An arginine projects from a helix of holo-[acyl-carrier-protein] synthase, beside a patch of aromatic side chains. It offers a binder two kinds of surface: a positively charged tip that can pair with acids, and a hydrocarbon stem against which nonpolar groups can rest. The binder considered here is a helical miniprotein of 78 residues. All structures and outcomes are computed, so each change in binding is a prediction rather than a measurement.

Target sequence: MIYGIGTDVSKVPRIAAALERSGERFARKILGPDEILVYLERSARSPLRGVRYAATRFAAKEAFSKALGLGLRPPMTWHTAQLLNDDLGKPYMACSGALGEFMLQNALVAHISVSDEEDYAIAYAIVERAND

Starting binder sequence: NLWESALFRRMLRDFRRRMAREAARAEASGDEAAGRAARSEAAEDFLVAIILNEDPGEDEEEDMENRRRYLRPYAPYV

The two are predicted to dock like this:
């Protein structure tokens, strides 16, 4: 059963400007502890890869917060929701702390898709109730 | 803190003016898709400006609650 859906589009240059202005501080505000490690690794390969990583995560968390019907407020925060990749590269929303408990208590499962093109990062989120 | 600052009051006023202006343009033109896109742009700019100006080490929950409080009327665009 579909619990909610959400979409978000973020401008990559807007995220780039924020990262340039504040360095890692902006990244650490919007990325969780595992995400920040990936961000730093991608940034080391090229600044643009880091920017796109941050932009897709920003969009994904906005989209997911809409699908939950909560917005970005507890238990849904920048750090309790992390968009990580499995061994095959498939993105998934890792939910921890109070958000993890909320998802479990409500039998919710999230499906996230992200894409980026030129100046935009796009995210779609579907949240379903896994059981009847 | 940001939420009690003169800077934030100016940011909020400017954001609200921009949203009202874009709503009026959408009404006048009848182009609802362009109007929604422009308001989403304004809301995203405001959200990023907030994040950039939040004090380091501030309570994350307080910042999240204040963002919700001031953006709630514009939830469709954020």
């Amino acid at each position: 059963m579909i619990y909610g859906i959400g979409t978000d589009v973020s401008k990559v240059p807007r995220i780039a400007a924020a990262l340039e202005r504040s360095g890692e501080r902006f990244a650490r505000k919007i990325l969780g502890p595992d995400e920040i490690l990936v961000y730093l690794e991608r940034s080391a390969r090229s600044p643009l890869r880091g920017v796109r990583y941050a932009a897709t995560r920003f969009a994904a968390k906005e989209a997911f917060s809409k699908a939950l019907g909560l917005g970005l407020r507890p238990p849904m925060t920048w750090h309790t929701a992390q968009l990580l990749n499995d061994d095959l590269g498939k993105p998934y929303m890792a939910c921890s702390g109070a958000l993890g408990e909320f998802m479990l208590q409500n039998a919710l499962v999230a499906h996230i898709s992200v894409s980026d093109e030129e100046d935009y990062a796009i995210a779609y989120a579907i949240v379903e109730r896994a059981n009847d | 803190n940001l939420w009690e600052s003169a800077l934030f009051r100016r940011m909020l006023r400017d954001f609200r003016r921009r949203m009202a202006r874009e709503a009026a343009r959408a009404e006048a033109s009848g182009d609802e898709a362009a109007g929604r896109a422009a308001r989403s742009e304004a809301a995203e700019d405001f959200l990023v400006a907030i994040i950039l100006n939040e004090d380091p080490g501030e309570d994350e929950e307080e910042d999240m609650e204040n963002r919700r409080r001031y953006l709630r009327p514009y939830a469709p665009y954020v």

The arginine is the target's R14, and in the starting model it pairs with E41 and D45 on the binder's second helix. Further along that helix, L47, V48, I51 and L52 cover a patch that includes the target's F26, F58 and W78. The binder's third helix lies along the target loop running from L72 to H79. Each variant is made from, and compared with, the working design, meaning the best sequence so far.

The mutation L52->F is predicted to impair binding. On the second helix, L52 fits among the target's A18, R21 and F26, while its backbone forms a hydrogen bond with R25. Phenylalanine is also nonpolar, but its ring is larger and more rigid and may not fit this space. The variant cannot be placed reliably on the target, so crowding remains an inference. Leucine stays.

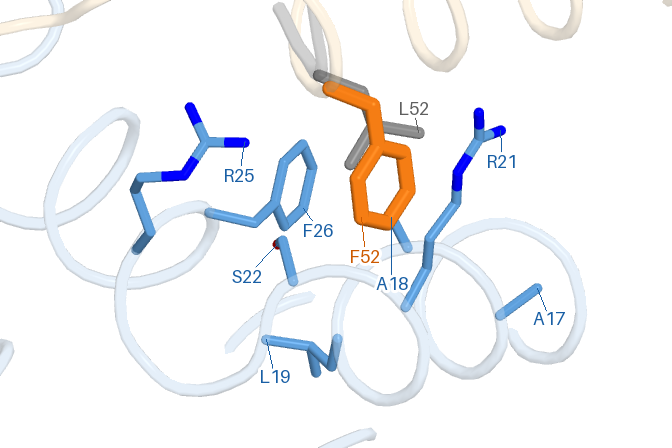
L52->F is overlaid on the earlier pose near the target's A18, R21, R25 and F26, with the old side chain in gray, the new one in orange and target residues in blue. Throughout, dashed lines are the polar contacts of just the one model drawn; the text follows the consensus of the predictions, so the two can differ.

With I51->R, the variant ranks lower. The binder's I51 rests against the target's F26, K29, I30 and W78, a largely nonpolar setting. No dependable complex emerges for arginine, but burying a positive charge there, next to a lysine, is probably costly.

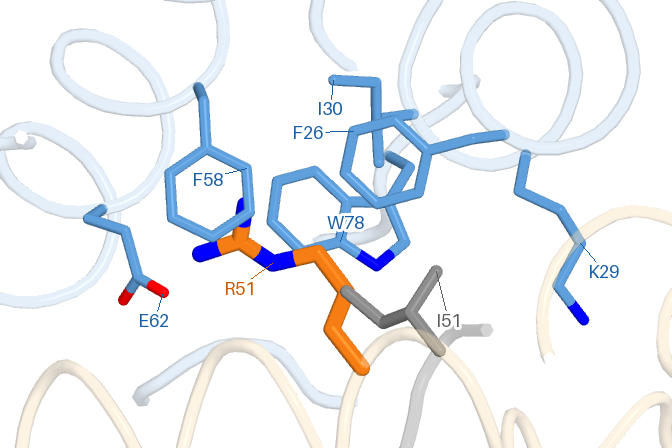
I51->R is superimposed on the earlier pose among the target's F26, K29, I30 and W78.

The predicted effect of V48->W is negative. One helical turn from I51, the binder's small valine sits between the target's R14, F26 and F58. Tryptophan plausibly needs more room than these neighbors allow, although the variant's binding geometry is too uncertain to show a particular clash.

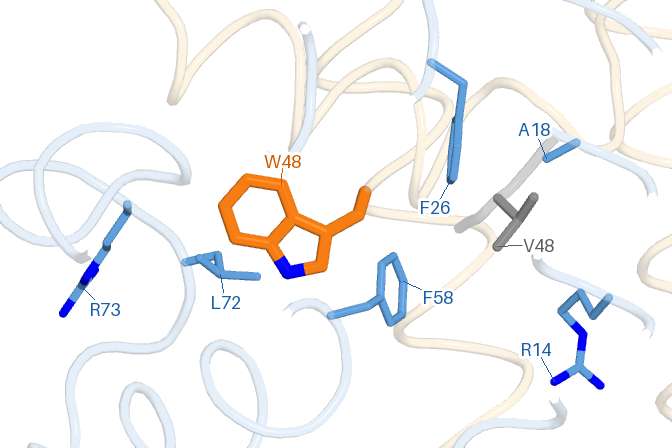
V48->W is laid onto the earlier pose beside the target's R14, F26 and F58.

Another substitution at binder position 51, I51->H, is predicted to diminish binding. Histidine is smaller than arginine and usually uncharged, yet it too leaves the binder without a well-defined placement. Together the two results suggest that the surface around the target's F26, I30 and W78 prefers a nonpolar partner. Isoleucine is retained.

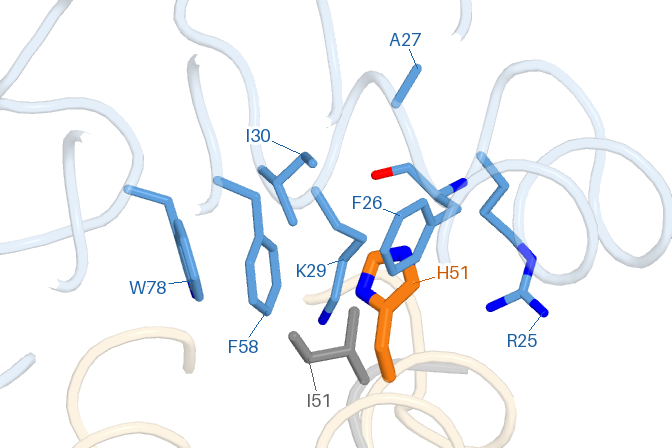
I51->H is overlaid on the earlier pose with the target's F26, K29, I30, F58 and W78.

L52->M leaves the ranking essentially unchanged. Methionine touches the same target residues as leucine, A18, R21 and F26, and preserves the backbone hydrogen bond to R25. Elsewhere, the binder's E44 gains a hydrogen bond to the target's S10. A flexible nonpolar chain can apparently adapt where the phenylalanine ring cannot, but it brings no advantage, and the working design keeps leucine.

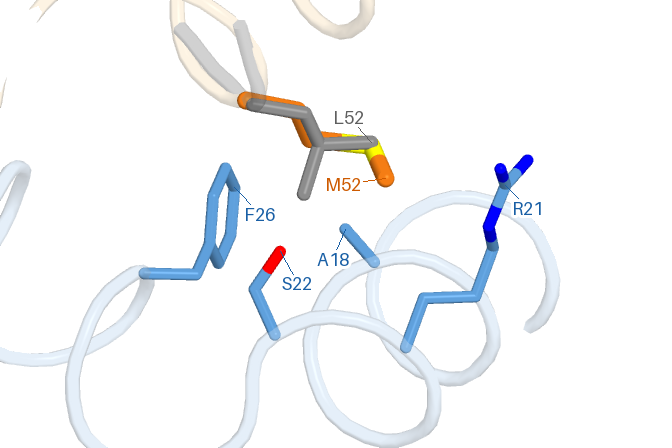
L52->M is shown against the target's A18, R21, S22 and F26.

The triple mutation D45->H/D55->N/E60->I ranks lower. It removes three binder acids: D45 pairs with the target's R14, D55 in the loop after the second helix only grazes K29, and E60 on the third helix hydrogen-bonds to H79. Losing these polar partners is a reasonable explanation, but the new contacts cannot be modelled with confidence, and no single mutation can be blamed. The starting sequence remains the working design.

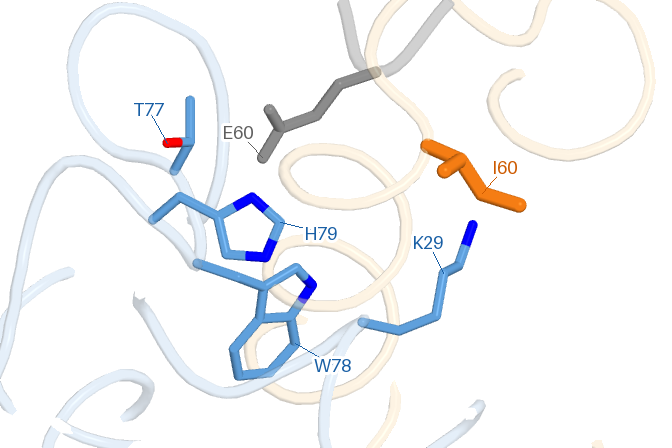
E60->I, from the triple variant, is superimposed on the earlier pose near the target's K29, T77, W78 and H79.

A49->E/E65->R/R67->I is predicted to boost binding greatly. On the second helix, A49 has no lasting contact with the target, whereas glutamate reaches the target's R21 and forms a salt bridge. On the third helix, R65 leans on the target's P74, which E65 did not steadily reach, and I67 gives up the faint contact of R67 with the target's W78. The binder's L47 also gains a contact with the target's L72. Both the charge pair and the extra packing could help, but their shares cannot be separated here. All three mutations enter the working design.

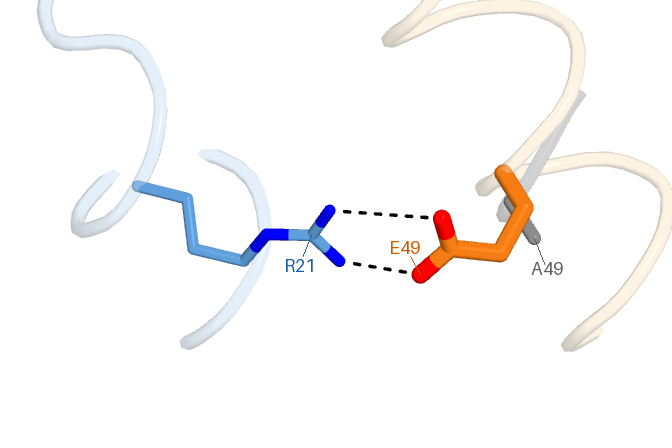
A49->E is shown with the target's R21.

Reversing the new charge with E49->R makes no appreciable difference to predicted binding. The salt bridge to the target's R21 disappears, and arginine finds no steady partner in its place. The bridge therefore seems dispensable and is unlikely to explain the preceding gain alone. Exposed charge pairs often contribute little, because water solvates the separated charges well. E49 stays.

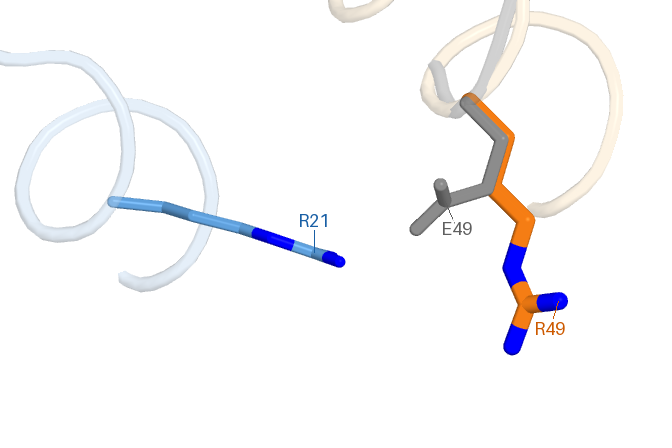
E49->R is shown beside the target's R21.

The mutation E44->K is predicted to improve binding. On the second helix, E44 lies against the target's R14 but also close to two target acids, D8 and E62. Lysine keeps the contact with R14 and forms salt bridges with both acids. It comes near the target's K66 as well, yet replacing repulsion from the acids with attraction appears to outweigh that cost. Even a site rich in arginine and lysine can have an acidic corner, and a side chain's charge must suit the place where its tip lands. K44 is carried forward.

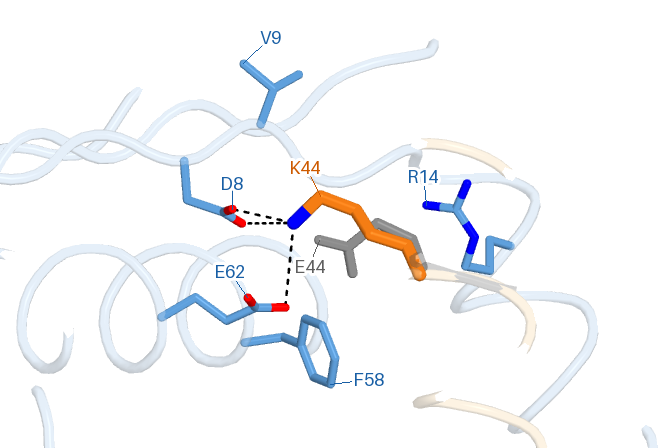
E44->K is shown among the target's D8, V9, R14, F58 and E62.

For V48->I/I51->L/E61->A, the predicted effect is negative. I48 adds the target's F58 to the contacts valine makes in the working design, while L51 keeps most of isoleucine's neighbors but loses the target's I30. On the third helix, A61 still touches the target's P74. Elsewhere, the binder's K44, L47 and M64 lose their respective contacts with the target's E62, L72 and R73. Small changes of shape in the nonpolar center may shift how the helices sit, though the loss of E61 could also matter. None of the three is kept.

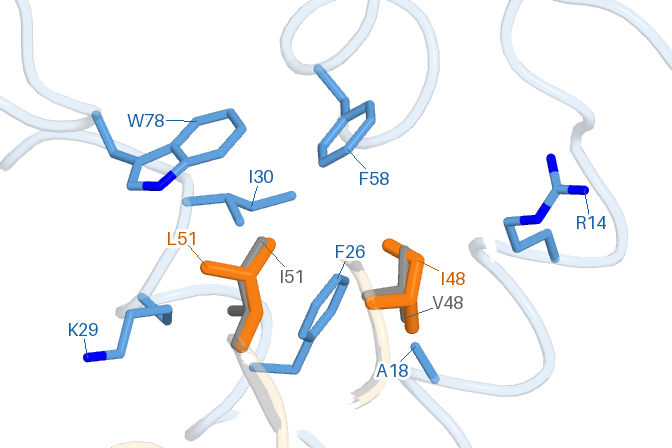
V48->I and I51->L are shown with the target's R14, F26, K29, I30, F58 and W78.

The variant E41->N/E54->A/E60->I ranks below the working design. N41 makes hydrogen bonds to the target's K11 and R14 where glutamate made salt bridges, and A54, in the binder's loop, cannot pair with the target's K29 as E54 did. I60 rests on the target's T77, W78 and H79 but lacks glutamate's hydrogen bonds to their side chains or backbone. The same three contacts of K44, L47 and M64 are lost again, while K44 gains a hydrogen bond to the backbone of the target's V9 and I67 meets W78. The added contacts seem not to repay the lost polar ones, though the cost belongs to the set as a whole.

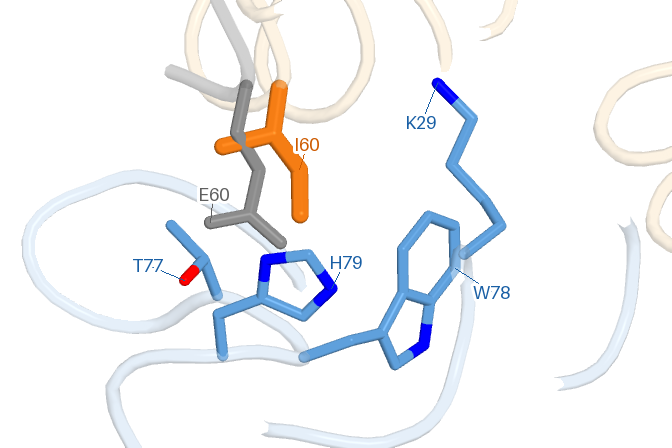
E60->I is shown next to the target's K29, T77, W78 and H79.

At the binder's C terminus, V78->L has a neutral predicted effect. Valine only brushes the target's D8, E62 and K66, whereas leucine hydrogen-bonds to K66 through its backbone, an interaction that needs no particular side chain. The binder's K44 trades its bridge with the target's E62 for a hydrogen bond to the V9 backbone, so losing that bridge need not lower the ranking by itself. Valine remains.

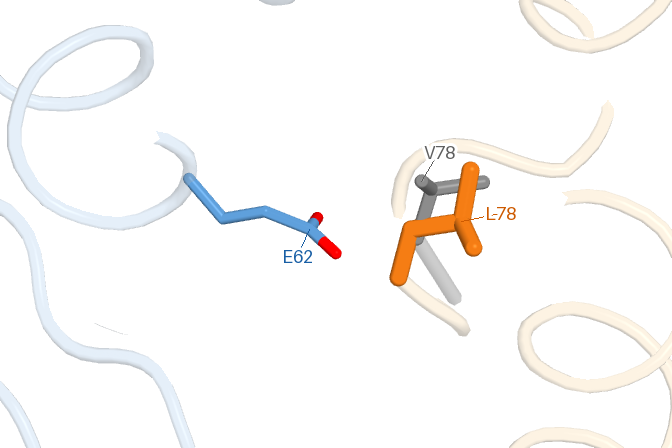
V78->L is shown near the target's E62.

Combining V48->I/R68->I/V78->H is predicted to impair binding. I48 again reaches the target's F58, I68 on the third helix rests on the target's R73 without arginine's like charge, and H78 makes no persistent contact. The binder's K44 again switches from E62 to the V9 backbone, its Y77 hydrogen-bonds to the target's E62, its R72 approaches the target's R73, and its L47 loses the target's L72. Both variants containing I48 lose that L72 contact and rank lower, which casts suspicion on the larger side chain without isolating it. The working design is unchanged.

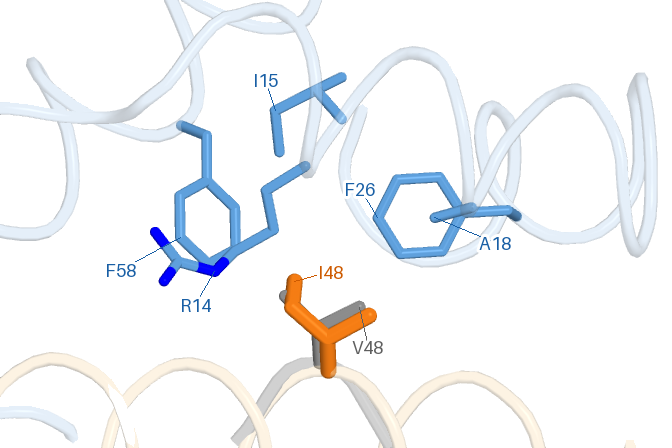
V48->I is shown among the target's R14, I15, A18, F26 and F58.

K44->L ranks far lower. Leucine lies against the target's R14 and F58 but cannot form lysine's salt bridges with D8 and E62. The binder's D45 gains packing against R14, while its E41 loses the target's K11 and its L47 loses L72. Since both glutamate and leucine fare worse than lysine, position 44 appears to benefit from a positive charge, beyond the mere absence of a negative one. Lysine is retained.

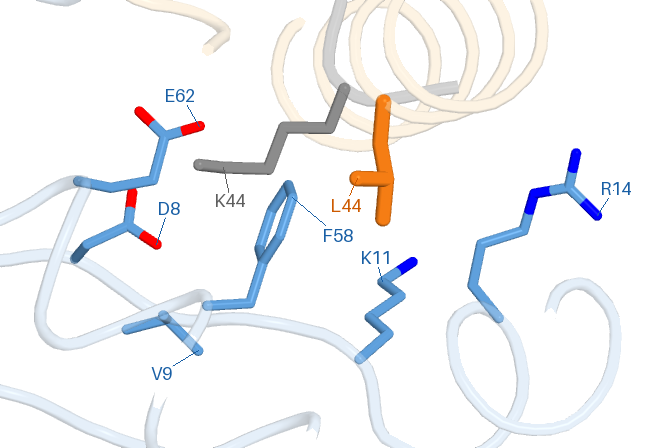
K44->L is shown with the target's D8, K11, R14, F58 and E62.

The predicted effect of R68->S is positive. On the third helix, R68 presses against the target's R73, bringing two positive charges together. Serine maintains contact with a small, neutral side chain. Relief of repulsion is a likely explanation, although it may be incomplete, because the binder's R72 now lies near R73. Isoleucine also removed this charge, but the accompanying mutations may have masked any benefit. S68 joins the working design.

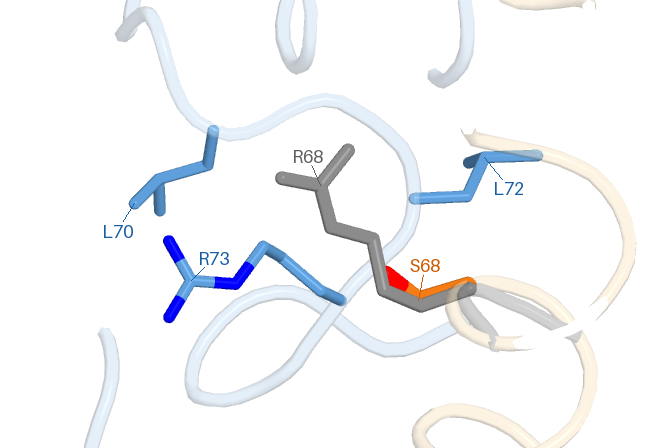
R68->S is shown beside the target's L70, L72 and R73.

With E41->Q, the variant ranks about level with the working design. Glutamine gives up the salt bridges to the target's K11 and R14, but still lies along K11 and hydrogen-bonds to R14. A polar side chain of this length seems sufficient, even without a charge. E41 is kept.

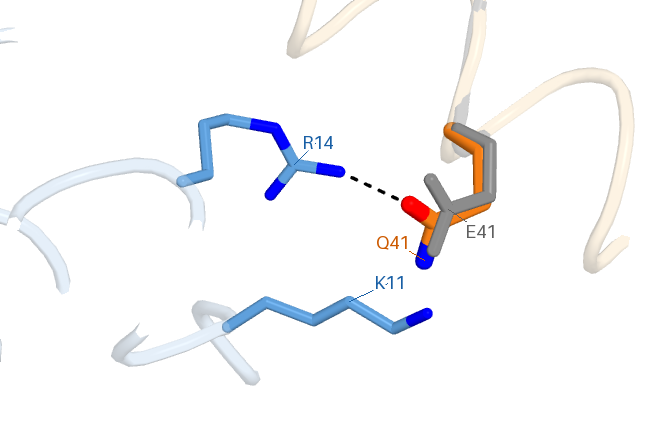
E41->Q is shown with the target's K11 and R14.

The best design overall carries E44->K/A49->E/E65->R/R67->I/R68->S. It ranks far higher than the starting sequence, and its interface is predicted with confidence.

Final binder sequence: NLWESALFRRMLRDFRRRMAREAARAEASGDEAAGRAARSEAAKDFLVEIILNEDPGEDEEEDMRNISRYLRPYAPYV

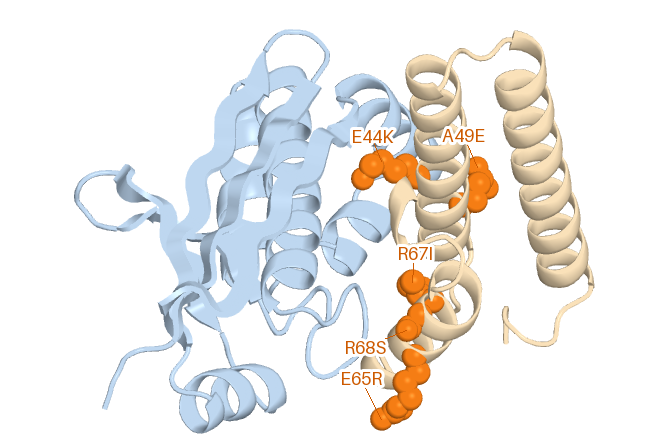
The whole final complex is shown with the target in pale blue, the binder in pale orange and the side chains that differ from the start as orange spheres.

Against this target, the predictions favor a nonpolar center of modest size on the binder's second helix. L47, V48, I51 and L52 cover the target's F26, F58, W78 and their neighbors. Methionine is tolerated at position 52, but aromatic bulk at 48 or 52 and polar or charged groups at 51 are disfavored. Even conservative replacements at 48 and 51 warrant caution, although they appear only in combinations.

Around that center, the predictions favor charges matched to their local surroundings. The clearest preferences are for lysine at binder position 44, facing the target's D8 and E62, and for a small neutral residue in place of arginine at 68, facing the target's R73. The binder's D45, E54 and E60 engage the target's R14, K29 and T77 to H79 loop, respectively, and variants that remove these acids in groups rank lower. The binder's M64 and R65 add packing along the target loop around P74, though neither is tested alone. Positions 41, 49 and 78 allow more latitude, accepting glutamine, arginine and leucine, respectively, with little change in predicted binding.